Designing a minibinder against a Variovorax ferredoxin

The target is a 2Fe-2S ferredoxin from an unclassified Variovorax, one of a family of small iron-sulfur electron carriers.

Target sequence: MPIVHVTLPSGKPTELEVEAGSTFMRAAVDAATDGIIGECGGAAMCGTCHVLVHADWLSRLPGMSQNEDELLDCTAAARQPNSRLGCQLRITADLDGLQLTLPDRQR

Starting binder, 85 residues: GYGMREIAERIVEKILERRPEWTRDDAKEFIAEHAGIILMLVRRRGRASIRTERDLDEAADEVVTELERFMEEFARELEERYRRR

The site on the target includes a helical stretch bearing Asn67, Glu70, Leu71, Asp73 and Cys74. Loops supply the rest: Glu39, Met45 to Thr48, Thr75, Ala76, Ala78 and the tail from Arg105 to Arg107. The binder meets this surface mainly with its second helix.

All structures here, and all verdicts on whether binding rises, falls or holds, come from computation rather than measurement. Each round makes swaps in the binder and compares the result with the working design, the best so far.

Round 1. With leucine in place of Lys28, methionine in place of Arg43 and phenylalanine in place of Arg81, computed binding goes down sharply. The variant has no reliable pose and is dropped. Lys28 only grazed the target, and Arg81 sat near the like charge of target Arg107. Arg43, however, made a hydrogen bond to target Asn67 and a salt bridge to Glu70. Methionine cannot replace these, which may explain the loss.

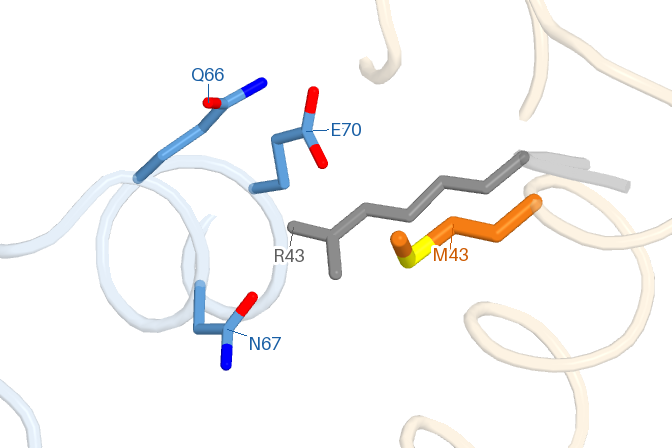
Methionine in place of Arg43, overlaid on the earlier pose near target Asn67 and Glu70, with the old side chain gray, the new one orange and target residues blue. Here and below, any dashes link polar atoms that lie close in one sampled model; the discussion ignores those that don't recur across predictions.

Round 2. Glutamate in place of Met4 and arginine in place of Lys28 give a far poorer predicted binder, with no dependable placement. Met4 lay against the target's Glu70, Asp73 and Cys74. A glutamate there would bring negative charge to an already acidic patch, a likelier problem than the conservative swap at position 28. The starting design stays.

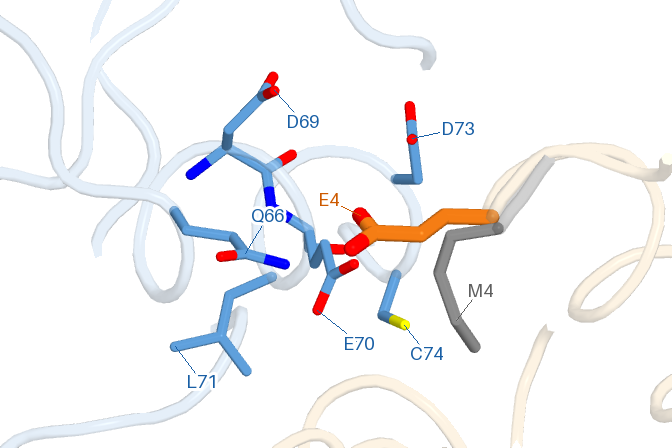
Glutamate in place of Met4, overlaid on the earlier pose near target Glu70, Asp73 and Cys74.

Round 3. Methionine in place of Ile37, together with tyrosine in place of Arg47, is computed to be favorable. Position 37 has no consistent target contact either way. In the loop after the second helix, Arg47 formed a salt bridge with target Glu70; tyrosine hydrogen-bonds to that residue and also packs against it. Binder Lys28 now rests on target Ala76 too. The tyrosine is the more plausible contributor, though it is not tested alone. Both swaps enter the working design.

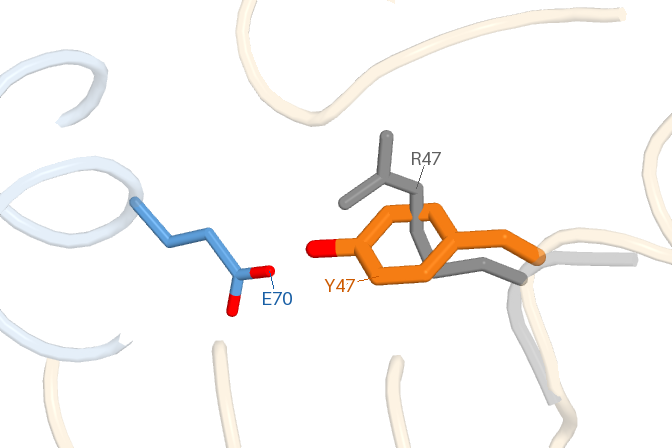
Tyrosine in place of Arg47, with target Glu70.

Round 4. With isoleucine in place of Glu33, computed binding goes up. The glutamate, on the second helix, formed a salt bridge with target Arg107 but also lay close to the negative charge of Glu39. Isoleucine only brushes the target's Cys46 and Thr48, so relief of that repulsion may be worth more than the lost bridge. Ile33 is kept.

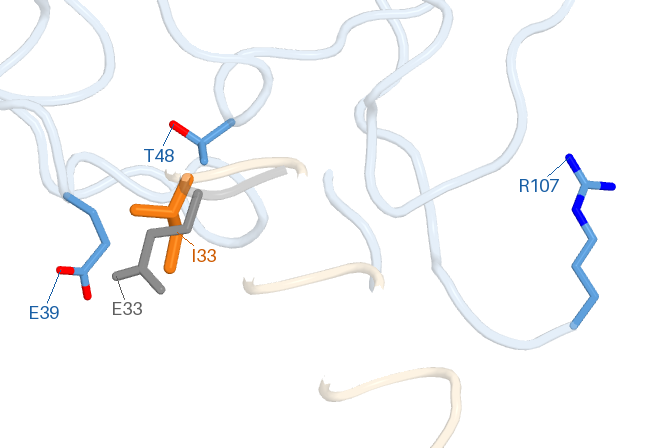
Isoleucine in place of Glu33, with target Glu39, Thr48 and Arg107.

Round 5. Isoleucine in place of Leu39 and threonine in place of Arg43 make a poorer predicted binder. The pose shifts: where leucine packed against target Glu70 and Leu71, isoleucine meets Asn67, Leu71 and Gln88. The short threonine hardly reaches Asn67 and makes neither of arginine's polar bonds. Both positions thus let go of Glu70, a possible cause of the shift. Neither swap is kept.

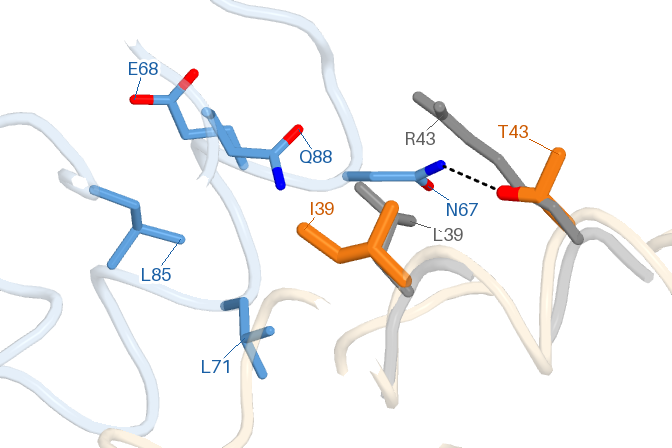
Isoleucine in place of Leu39 and threonine in place of Arg43, with the old binder overlaid on the new pose near target Asn67, Leu71 and Gln88.

Round 6. Methionine in place of Arg5 and methionine in place of Ala35 are computed to be strongly unfavorable. No trustworthy pose emerges, and the pair is discarded. Arg5 rested against target Asp73, while Ala35 fitted against Cys46 and Cys74. Alanine has only a methyl group, so its contacts imply a close approach that may leave no room for methionine.

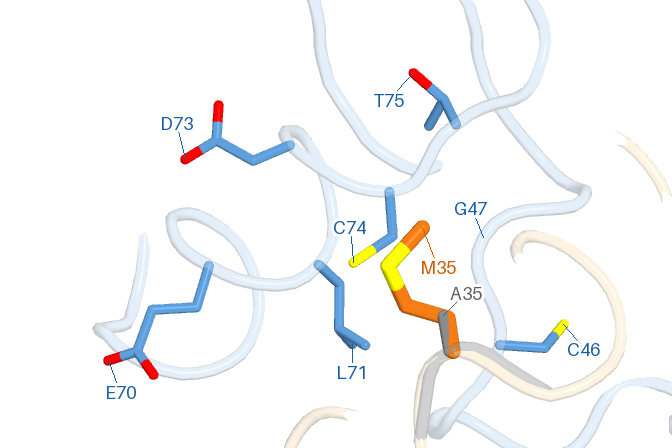
Methionine in place of Ala35, overlaid on the earlier pose near target Cys46, Leu71 and Cys74.

Round 7. With tyrosine in place of Ile33, arginine in place of Ala35 and lysine in place of Gly36, computed binding goes down steeply. The complex cannot be modelled with confidence, and the working design stands. Beside the snug Ala35, Gly36 made a backbone-to-backbone hydrogen bond with target Met45. Large side chains along this stretch probably hold the helix away from the target loop, although no single swap can be blamed.

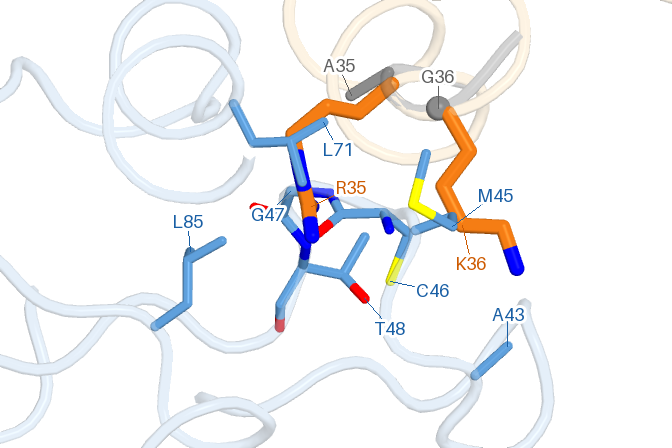
Lysine in place of Gly36 and arginine in place of Ala35, overlaid on the earlier pose near target Met45, Cys46 and Gly47.

Round 8. Proline in place of the binder's Phe70 is computed to be roughly neutral. Neither residue makes lasting contact with the target from this point in the third helix. Proline usually disrupts helices, so the result says little about whether the real fold would tolerate it. Phenylalanine stays.

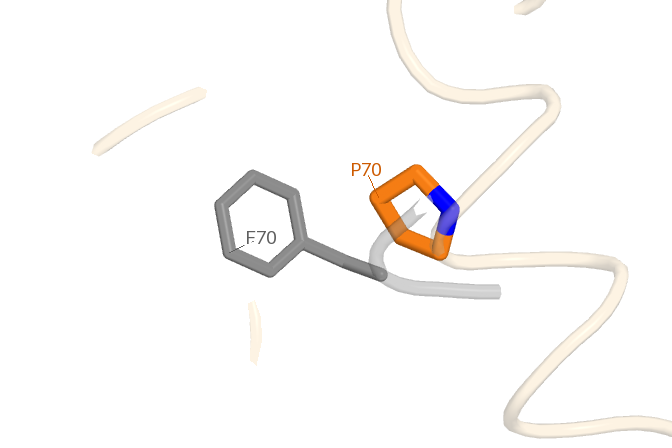
Proline in place of binder Phe70, with no target residue near enough to draw.

Round 9. Lysine in place of Ile33, combined with arginine in place of Tyr47, gives a poorer predicted binder. Lysine trades isoleucine's light contacts for a salt bridge to target Glu39. Arginine restores the bridge to Glu70 but gives up tyrosine's hydrogen bond and packing. Adding charge pairs is no guarantee of improvement, perhaps because charged groups must shed water to meet. Ile33 and Tyr47 remain.

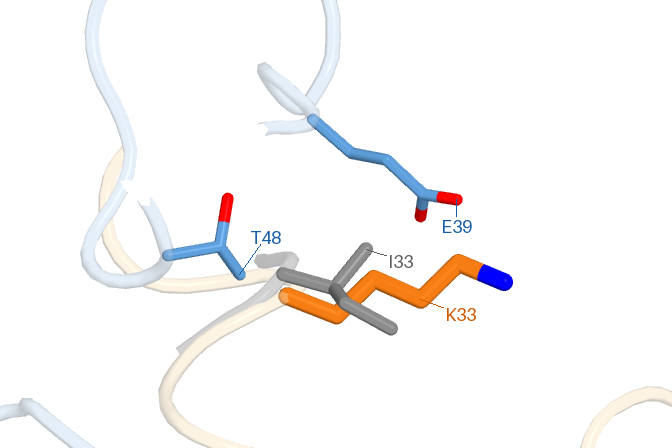
Lysine in place of Ile33, with target Glu39 and Thr48.

Round 10. With lysine in place of Arg5, isoleucine in place of Met71 and leucine in place of Phe74, computed binding goes up. Lysine lies against target Asp73 as arginine did. In the binder's third helix, position 71 stays clear of the target and Leu74 just grazes target Arg107. Binder Lys28 even loses a hydrogen bond to the backbone of target Ala76. These contacts do not explain the gain. All three swaps are carried forward.

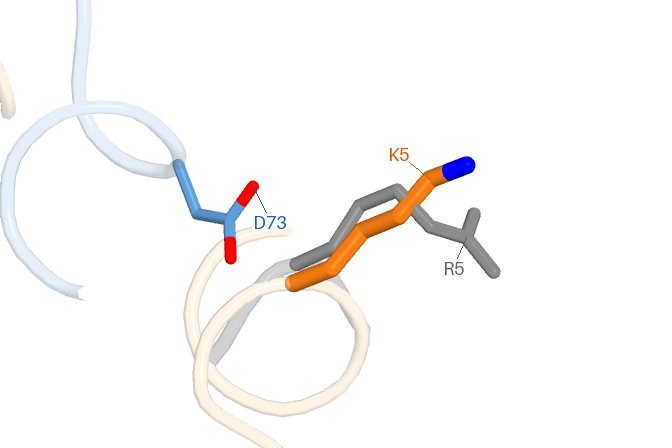
Lysine in place of Arg5, with target Asp73.

Round 11. Tyrosine in place of Ile33 and asparagine in place of Arg43 are computed to be very unfavorable, and are rejected. No credible pose is found. Ile33 by now packs against target Arg107, and an aromatic ring may be too bulky there. Asparagine is shorter than arginine and uncharged, so it cannot keep the salt bridge to target Glu70. Either swap could be responsible.

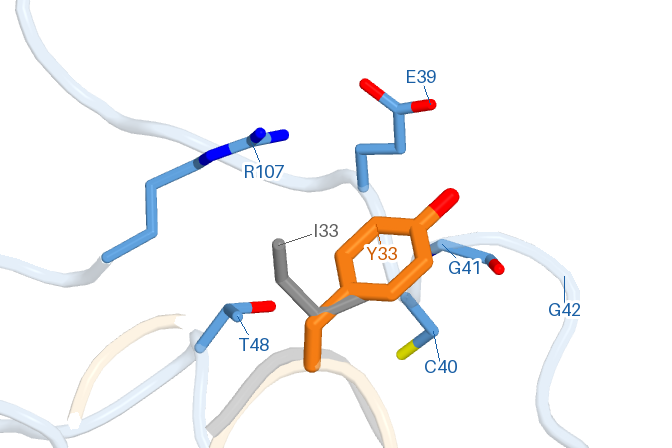
Tyrosine in place of Ile33, overlaid on the earlier pose near target Glu39, Thr48 and Arg107.

Round 12. Aspartate in place of Glu29 and threonine in place of Arg43 yield a much poorer predicted binder. Its placement is uncertain, and it is set aside. Glu29 both packed against target Arg107 and formed a salt bridge with it; aspartate keeps the charge but has less reach. With Arg43 also gone, the second helix may lose its hold toward both ends.

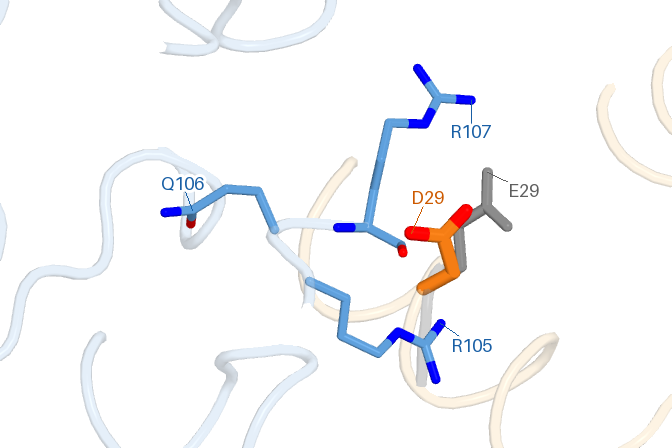
Aspartate in place of Glu29, overlaid on the earlier pose near target Arg105, Gln106 and Arg107.

Round 13. Glutamate in place of Arg44 and alanine in place of Glu68 make a better predicted binder. Neither position, in the second and third helices respectively, keeps up any target contact before or after. The interface offers no explanation, though an effect on the binder's own helices is possible. Both swaps join the working design.

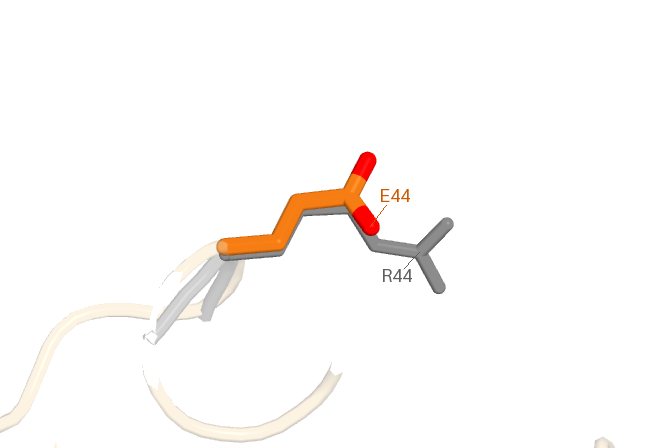
Glutamate in place of Arg44, with no target residue near enough to draw.

Round 14. With tyrosine in place of Glu29 and phenylalanine in place of Tyr47, computed binding goes down a long way. The new rings still pack against target Arg107 and Glu70 respectively, but the salt bridge to the first and the hydrogen bond to the second are gone. Arg107 also loses its contacts with binder Ile33 and Glu77. Packing alone seems an inadequate substitute for the polar bonds, and the working design is unchanged.

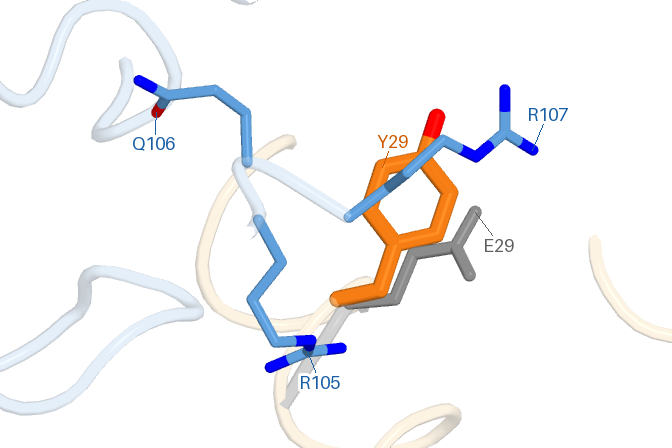
Tyrosine in place of Glu29, with target Arg105, Gln106 and Arg107.

Round 15. Alanine in place of Asp25, along with arginine in place of Glu29, is computed to be highly unfavorable. Alanine retains the backbone hydrogen bond to target Arg105 but loses aspartate's packing and salt bridge. The new arginine lies against target Arg107 without a bridge and brings positive charge near Arg105. Binder Glu77 loses its bridge to Arg107 as well. The basic tail appears to need acidic partners, and both original residues stay.

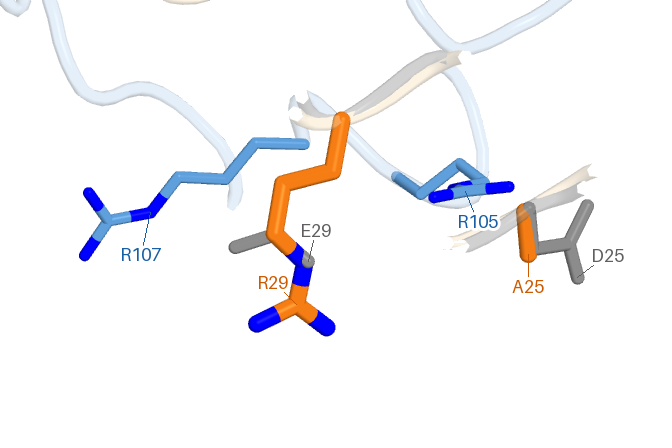
Arginine in place of Glu29 and alanine in place of Asp25, with target Arg105 and Arg107.

Round 16. Valine in place of Ile33 and phenylalanine in place of Tyr47 produce a poorer predicted binder. In the working design, isoleucine spans target Glu39 and Arg107; the smaller valine reaches only Arg107. Phenylalanine, lacking a hydroxyl, again forfeits the hydrogen bond to target Glu70, and binder Lys28 slips off target Ala76. Both trims may contribute, and neither is kept.

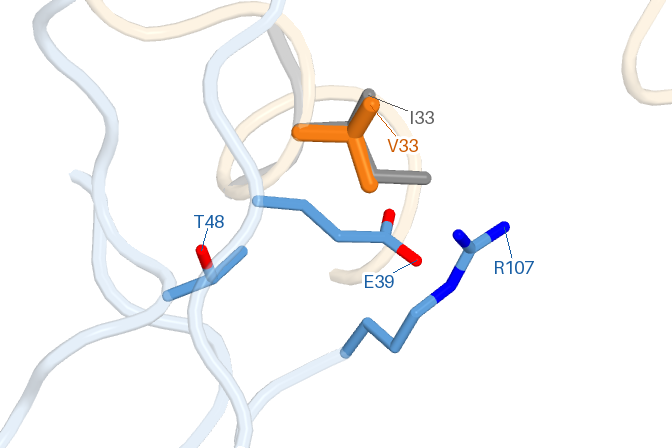
Valine in place of Ile33, with target Glu39, Thr48 and Arg107.

Round 17. With leucine in place of Lys5, aspartate in place of Ala32 and lysine in place of Arg43, computed binding goes down heavily. The variant finds no convincing pose and is dropped. Ala32 nestled against target Thr75 and Ala76, its backbone hydrogen-bonded to those of Gly47 and Cys74, so a larger, charged residue probably fits badly. Leucine also removes a positive charge beside target Asp73, and lysine may not reproduce arginine's bonds to Asn67 and Glu70.

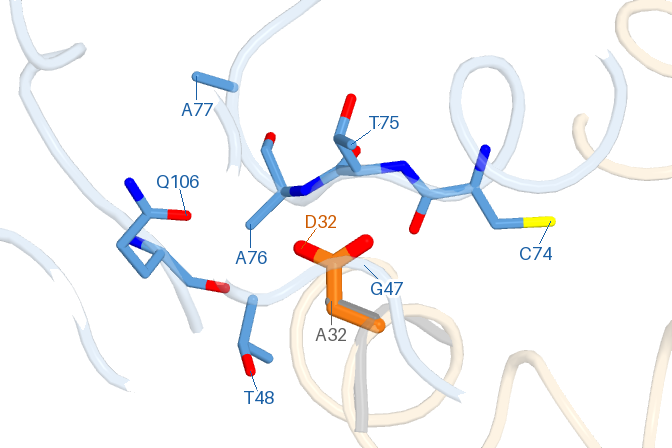
Aspartate in place of Ala32, overlaid on the earlier pose near target Gly47, Cys74, Thr75 and Ala76.

The best design overall is the one from round 13, a far better predicted binder than the start, with a confidently modelled interface. Its new residues are Lys5, Ile33, Met37, Glu44, Tyr47, Ala68, Ile71 and Leu74.

Final sequence: GYGMKEIAERIVEKILERRPEWTRDDAKEFIAIHAGMILMLVRERGYASIRTERDLDEAADEVVTELARFIEELARELEERYRRR

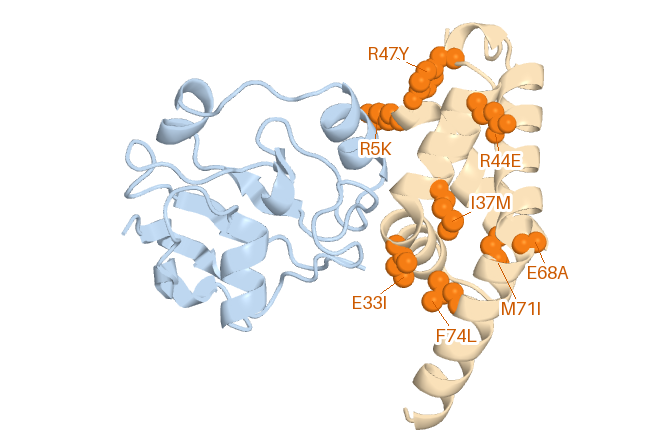
The final complex, with the target pale blue, the binder pale orange and side chains that differ from the start as orange spheres.

The predictions favor a helix that lies close against the target, with complementary charges on either side. Since most swaps came in groups, the preferences at individual positions are largely inferred. At the center, small residues at binder positions 32, 35 and 36 let the helix approach the target's Met45 to Gly47 and Cys74 to Ala76. Binder Met4, Ile31 and Leu39 add nonpolar packing along the target's helix, and Lys5 sits beside its Asp73.

Toward the target's Arg105 and Arg107, the predictions favor acidic side chains: binder Asp25 and Glu29, supported by Glu77. Toward its Asn67 and Glu70, they favor long hydrogen-bond donors, arginine at binder position 43 and tyrosine at 47. Position 33, between target Glu39 and Arg107, does best with the uncharged, medium-sized isoleucine. What they discourage is bulk or charge at the tight center, like charges facing either the acidic helix or the basic tail, and swaps that give up the polar bonds of binder Asp25, Glu29, Arg43 or Tyr47.